User: The target is a cytochrome c domain-containing protein: MDGIFTAQQAARGAPLFTDLCQRCHSIQEFTGRTFDAIWAGVPAAALYVRIANTMPLDQPGSLSVSQVSNLMAHILNENGNPSGDLPLEGDLEFLMTITLARPNE

The starting binder is a nanobody, numbered sequentially along its chain: QVQLVQSGGGLVQAGGSLRLSCAASVRNFSIIFMGWYRQAPGKQRELVADISRRGVTIYADSGKGRFTISRDNAKNTVYLQMNRLKPEDTAVYYCHAYAVYGEVSDAWGQGTQVTVSS

Predicted starting complex, target first:
């Protein structure tokens, strides 16, 4: 997967992710080795929609497009995906063309 | 389109057990998660348990340690085993599938009532 988020987006997503982890016990699908077990080989659109629809746990669907994009960028960055010059946006048609890969593939 | 057919549920005394079943109309490889949500009167629908294509399980705190989600790929079916049931578990339980088939989609079962009496 080539860079589909910027380093700035990942940096903005980090504090949002930390806050949500403190309030959400079902976030394990986005962290650690379970991330690869779930998401490898899946279109990026599915990860985006999953974040948008399930976070935060106490008010799912309340995040703006920018917040979802920054969270996804953080999640991808923490799971070994490189950043680049193209910002991550809520363009689901584009994100359907991107297949999430395991780190080191 | 994914169609989900639920079975199981009903009335049980506190401390008892129930097993919910949900059969999917499509092959499992198009389904990222299947799982169970529940909704008690006056409350928001909440996750109970999910299971991924590769068997990764996710449990909400409310049922952790008492509920077990499993899948039978040959039958395209997931099960929720609920043990040591409490009156607080009383709710309508909905099977859910999160899938990619040309587009990202959610599918919901018809719902089944679980009632736990003291």
């Amino acid at each position: 997967m080539d860079g589909i988020f910027t380093a700035q987006q990942a940096a903005r997503g980090a504090p949002l992710f930390t806050d949500l982890c403190q309030r959400c016990h079902s976030i394990q699908e986005f962290t650690g080795r379970t991330f690869d077990a779930i998401w490898a080989g899946v279109p990026a659109a599915a990860l985006y929609v999953r974040i948008a629809n399930t976070m935060p746990l106490d008010q799912p669907g309340s995040l703006s497009v920018s917040q979802v994009s920054n969270l996804m960028a953080h999640i991808l960055n923490e799971n070994g995906n490189p950043s680049g010059d193209l910002p991550l946006e809520g363009d689901l048609e584009f994100l359907m063309t991107i297949t999430l890969a395991r780190p080191n593939e | 389109q994914v169609q989900l057919v639920q079975s199981g549920g009903g009335l049980v005394q506190a401390g008892g057990s129930l097993r919910l079943s949900c059969a999917a109309s499509v092959r499992n490889f198009s389904i990222i998660f299947m799982g169970w949500y529940r909704q008690a009167p006056g409350k928001q629908r909440e996750l109970v348990a999910d299971i991924s294509r590769r068997g990764v399980t996710i449990y909400a705190d409310s049922g952790k340690g008492r509920f077990t989600i499993s899948r039978d790929n040959a039958k395209n079916t997931v099960y929720l085993q609920m043990n040591r049931l409490k009156p607080e578990d009383t709710a309508v339980y909905y099977c859910h599938a999160y899938a990619v088939y040309g587009e990202v989609s959610d599918a919901w079962g018809q719902g089944t009532q679980v009632t736990v009496s003291s």

Advisor: All structures and binding effects here are computed predictions, not experimental findings.

User: Round one is D50E. Binder Asp50 forms a salt bridge with target Arg50. Briefly, what does it do to binding?

Advisor: It improves predicted binding and becomes the template for further mutations. Glu50 keeps the bridge, though it sits near the target's like-charged Glu29. Its extra length probably reaches the arginine more comfortably.

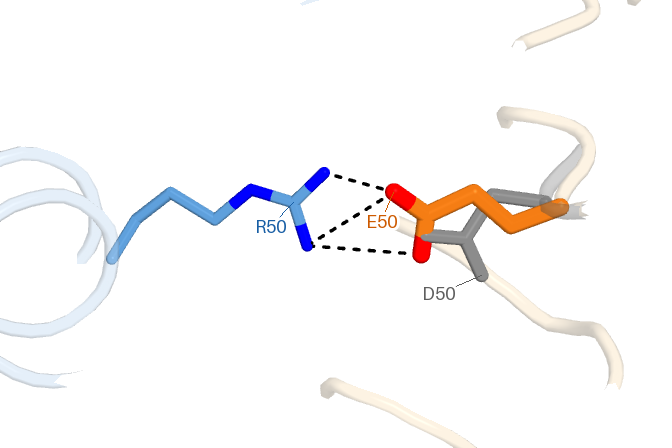
D50E, with the old side chain in gray, the new one in orange and target Arg50 in blue. These views use one predicted model apiece and draw its polar contacts as dashes; the text follows the consensus of the predictions, so the two can differ.

User: Binder Tyr59 grazes target His25, while Tyr98 rests on target Val49 and Arg50 and hydrogen-bonds to the backbone of Ala46 and Arg50. With Y59R+Y98F, does the binder hold on any differently?

Advisor: Not really; predicted binding is similar, so the template stays. Arg59 finds no lasting contact. Phe98 loses the hydrogen bonds but lies against target Trp39, Ala46, Val49 and Arg50, suggesting the hydroxyl is dispensable.

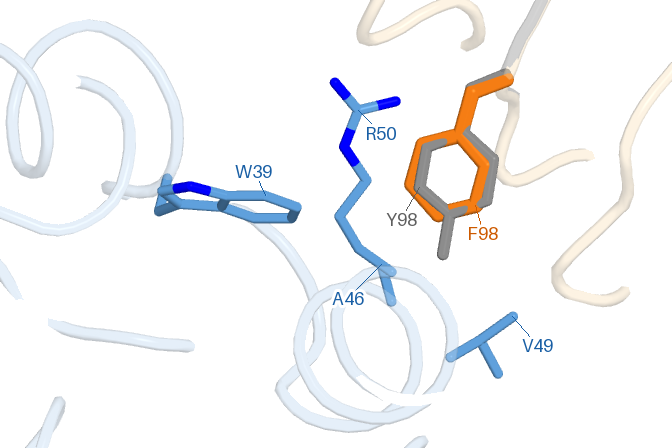
Y98F beside target Trp39, Ala46, Val49 and Arg50.

User: Binder Phe33 sits against target Ile38 and Arg50. Is F33D good or bad for binding?

Advisor: Very bad, as modelled. No reliable bound arrangement emerges, plausibly because a small charged group replaces a ring that covers nonpolar surface.

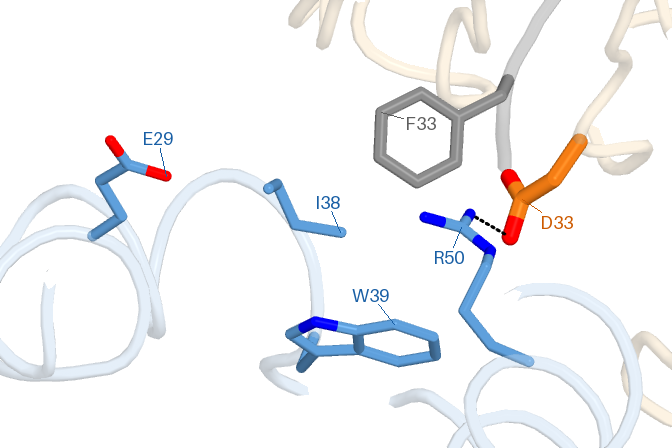
F33D with target Glu29, Ile38, Trp39 and Arg50.

User: Y59N+Y98L revisits the binder tyrosines, one by target His25, the other by Ala46, Val49 and Arg50. Its effect on binding?

Advisor: Essentially none is predicted, and neither mutation is kept. Asn59 has no stable partner, while Leu98 still meets target Val49 and Arg50 as contacts shift elsewhere. Position 98 seems to need hydrophobic bulk more than a ring.

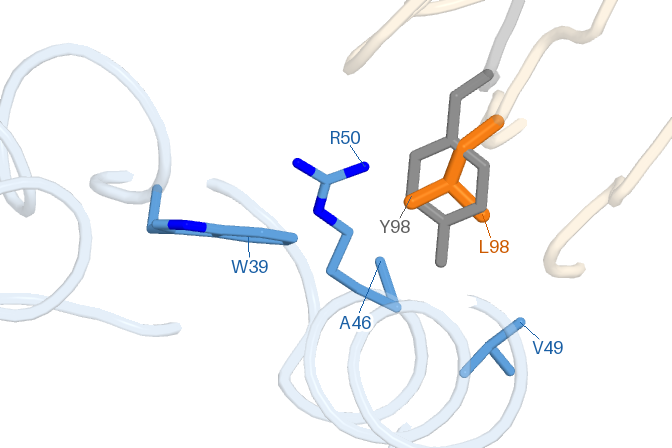
Y98L beside target Trp39, Ala46, Val49 and Arg50.

User: If F33L replaces the binder's ring against target Ile38 and Arg50, does the hold change?

Advisor: Yes, the predicted hold is far weaker. Leu33 keeps target Ile38 but misses Arg50, and binder Ile32 loses target Trp39. Hydrophobicity alone appears insufficient; a flat aromatic face may suit the arginine.

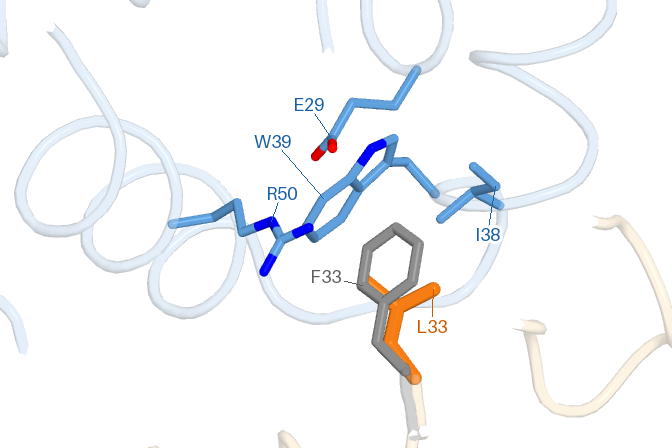
F33L with target Glu29, Ile38, Trp39 and Arg50.

User: F33I+E50Q changes that same ring and the binder's salt bridge to target Arg50. Good or bad?

Advisor: Very bad in the prediction, with no dependable placement of the binder. Losing two partners of target Arg50 is a likely cause, though their shares cannot be separated.

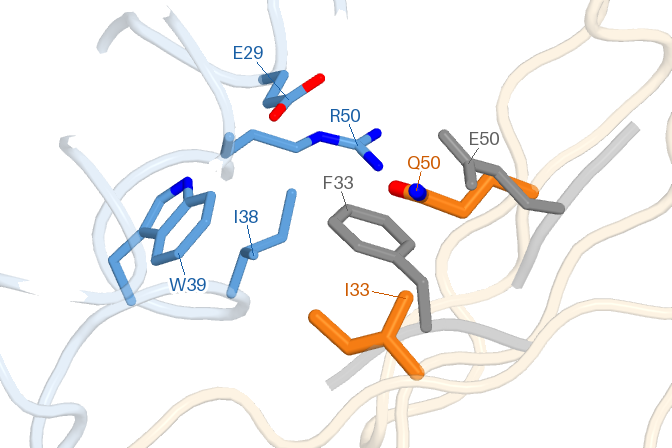
F33I+E50Q overlaid on the earlier pose, with target Glu29, Ile38, Trp39 and Arg50.

User: Binder Arg53 hydrogen-bonds to the backbone of target Ala40, and Val56 touches target Thr34 and Ile38. What does R53F+V56S do to binding?

Advisor: It greatly impairs predicted binding, leaving the contacts uncertain. Phenylalanine's side chain cannot donate that hydrogen bond and serine offers less nonpolar surface, so either could contribute.

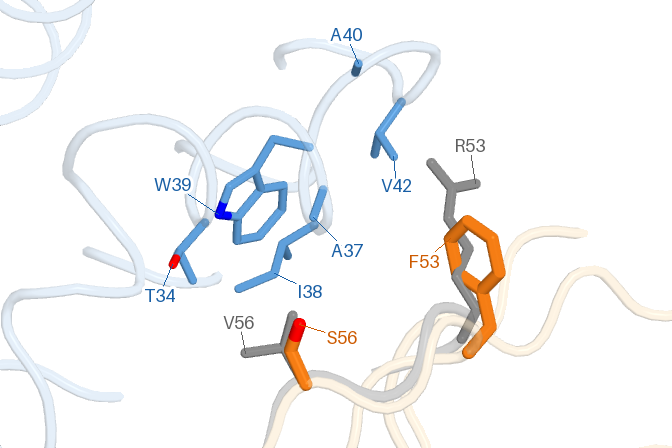
R53F+V56S overlaid on the earlier pose, with target residues including Thr34, Ile38 and Ala40.

User: Binder Glu50 pairs with target Arg50, and binder Arg53 with the target's Ala40 backbone. Does E50M+R53S hold on any differently?

Advisor: Yes, it is expected to lose much of its hold. No convincing complex forms, perhaps because methionine lacks the charge and serine the reach for those links.

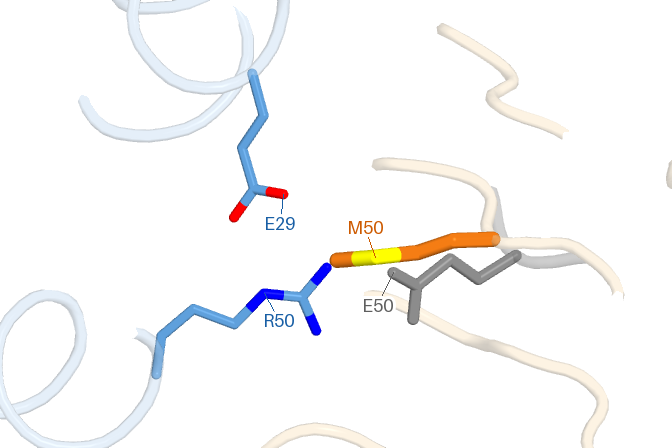
E50M overlaid on the earlier pose, with target Glu29 and Arg50.

User: Binder Val104 nestles against target Ala45, Ala46 and Val49. Good or bad for binding: V104L?

Advisor: Neither, by prediction, so valine stays. Leu104 keeps those contacts and adds target Met96, but binder Tyr98 loses its contact with target Val49 and its hydrogen bond to Arg50. Gains and losses may cancel.

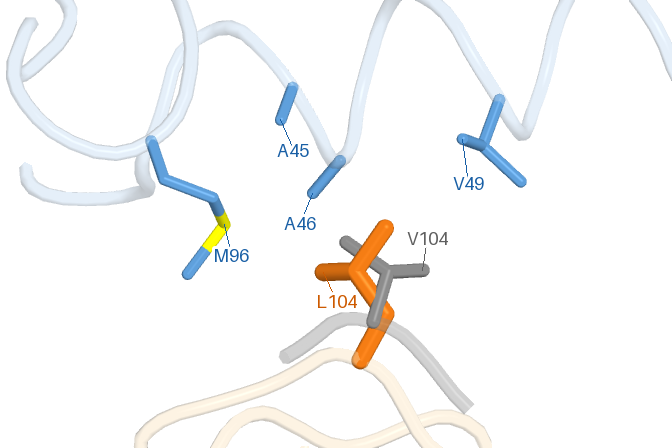
V104L with target Ala45, Ala46, Val49 and Met96.

User: Binder Ile32 leans on target Trp39 and Val42. Briefly, I32Y and binding?

Advisor: It sharply impairs modelled binding, and the binder cannot be placed reliably. Tyrosine may be too bulky or polar for this hydrophobic spot.

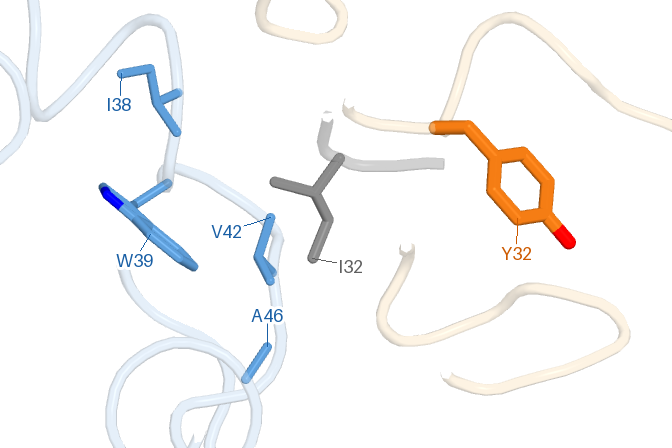
I32Y overlaid on the earlier pose, with target Ile38, Trp39, Val42 and Ala46.

User: R53V changes only the binder arginine that bonds to the target's Ala40 backbone. Is the hold any different?

Advisor: Yes, the predicted hold weakens. Val53 makes no persistent contact, probably being too short. Binder Arg54 picks up the bond to target Ala40, apparently without making up the loss.

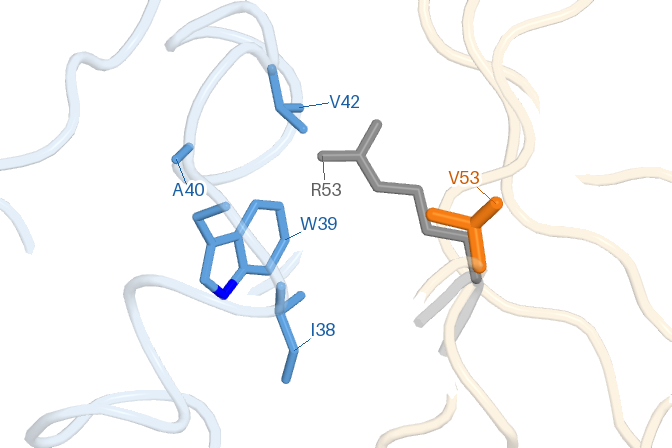
R53V with target Ile38, Trp39, Ala40 and Val42.

User: Binder Ile58 contacts target Ser26 and Glu29. Is I58N good or bad?

Advisor: Neither for predicted binding, and the template stands. Asn58 only brushes target Ser26, while binder Phe33 gains target Trp39. Packing on this polar patch seems to matter little.

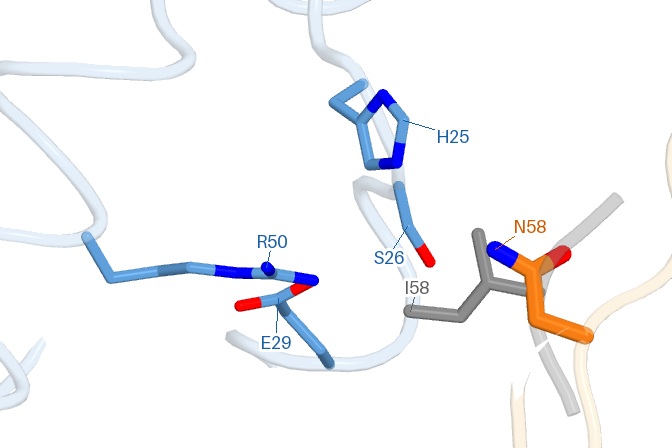
I58N with target His25, Ser26, Glu29 and Arg50.

User: Binder Ser52 and Gly102 lie just within reach of target Ile38 and Met96, respectively. How does S52A+G102P affect binding?

Advisor: It improves computed binding, and both mutations join the template. Ala52 settles onto target Ile38, while Pro102 still only skims Met96. Binder Arg53 gains packing against target Ile38 and Val42, and Phe33 against target Trp39. Alanine may suit its nonpolar neighbor and proline may stiffen the binder's CDR3 loop, but neither is tested alone.

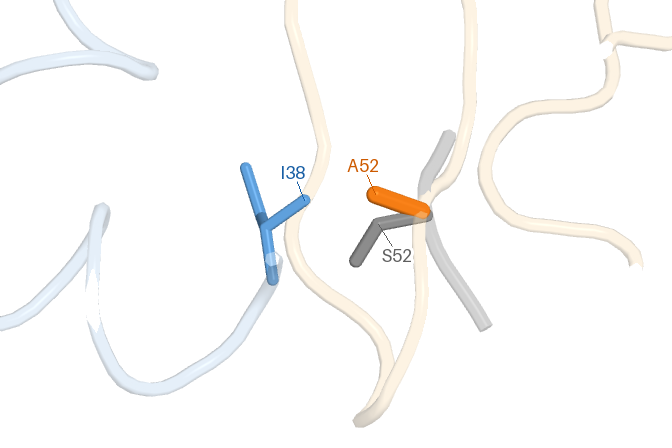
S52A beside target Ile38.

User: Binder Tyr98 covers target Ala46, Val49 and Arg50, with its backbone-directed hydrogen bonds intact, and Asp106 scarcely reaches target Asn53. Does Y98F+D106E change the hold?

Advisor: Yes, it is predicted to hold on better and becomes the template. Phe98 keeps the packing without the hydrogen bonds, and the longer Glu106 hydrogen-bonds to target Asn53. That new bond could explain the gain, but the result belongs to the pair.

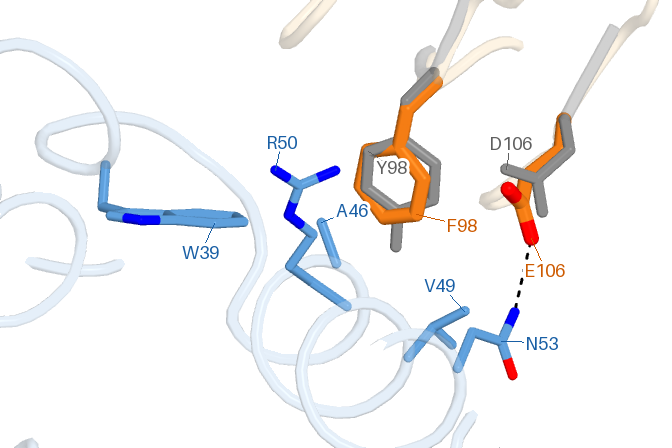
Y98F+D106E with target Trp39, Ala46, Val49, Arg50 and Asn53.

User: Binder Arg54 touches target Ala37 near the target's like-charged Arg102, and Val104 sits on target Ala45, Ala46 and Val49. Good or bad: R54E+V104D?

Advisor: Very bad for predicted binding. Glu54 still touches target Ala37, but Asp104 makes no sustained contact. A charge probably suits that hydrophobic helix poorly, outweighing any relief from repulsion, although R54E may also do harm.

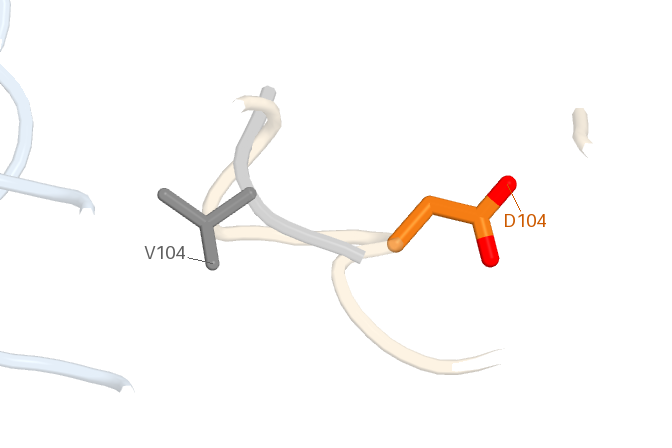
V104D, with the old binder overlaid on the new pose and no target residue close enough to draw.

User: Binder Ala52 meets target Ile38. Binder Arg53 lies along target Ile38 and Val42 and bonds to the backbone of Ile38 and Ala40. What does A52W+R53G do?

Advisor: It severely impairs predicted binding, with no trustworthy bound structure. Tryptophan may crowd a snug site, while glycine removes the arginine's side-chain interactions.

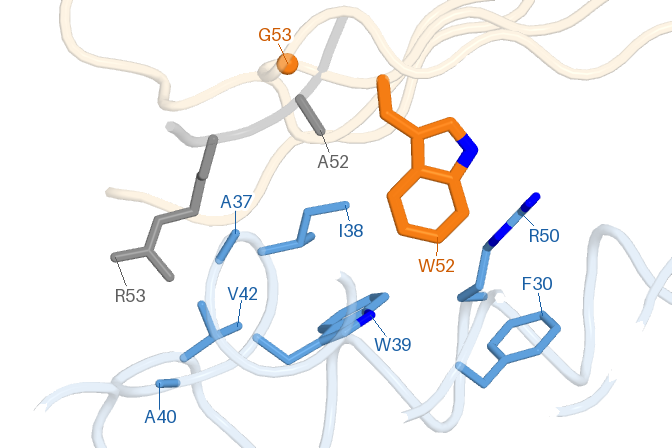
A52W+R53G with target residues including Ile38, Trp39, Ala40 and Val42.

User: R53I+V104I changes that same arginine and the binder valine on target Ala45, Ala46 and Val49. Does it hold on differently?

Advisor: Yes, the modelled hold is weaker. Ile104 keeps valine's contacts and adds target Met96, but Ile53 has no steady partner, and binder Ile32 loses target Trp39 and Val42. Given R53V and V104L, losing the arginine is the likelier cause.

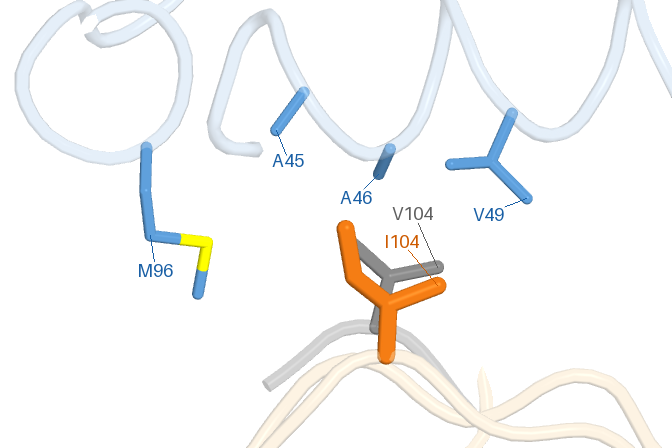
V104I with target Ala45, Ala46, Val49 and Met96.

User: Which design comes out best, and what does this target want?

Advisor: The template carrying D50E+S52A+Y98F+G102P+D106E is predicted to bind far better than the start, with moderate confidence in its interface. Its sequence is: QVQLVQSGGGLVQAGGSLRLSCAASVRNFSIIFMGWYRQAPGKQRELVAEIARRGVTIYADSGKGRFTISRDNAKNTVYLQMNRLKPEDTAVYYCHAFAVYPEVSEAWGQGTQVTVSS

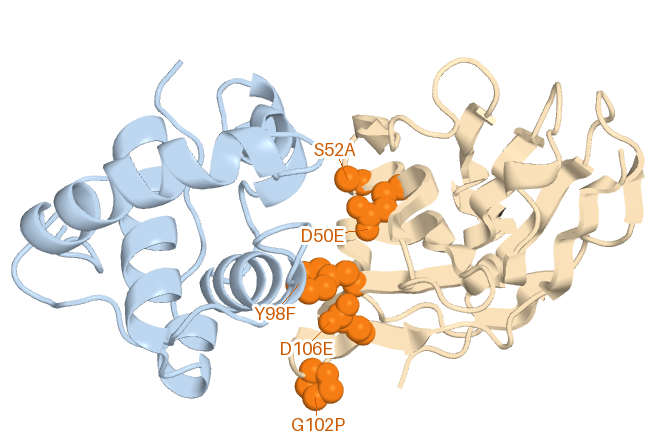
The whole final complex, with the target pale blue, the binder pale orange and side chains that differ from the start as orange spheres.

The predictions favor meeting target Arg50 with a glutamate at binder position 50 and a phenylalanine at 33, which also covers target Ile38 and Trp39. Along the target stretch from Ile38 to Val42, they favor binder Ile32 for hydrophobic packing and Arg53 for hydrogen bonds to the backbone. The target helix bearing Ala46 and Val49 suits hydrophobic side chains at binder positions 98 and 104, with some freedom in shape. Binder Ala52 with Pro102, and Phe98 with Glu106, are favored as pairs, while positions 58 and 59 appear tolerant.

The predictions disfavor replacing binder Phe33 or Arg53 and putting tyrosine at 32. On the weaker evidence of paired mutations, they also argue against a neutral residue at 50, bulk at 52 and a charge at 104.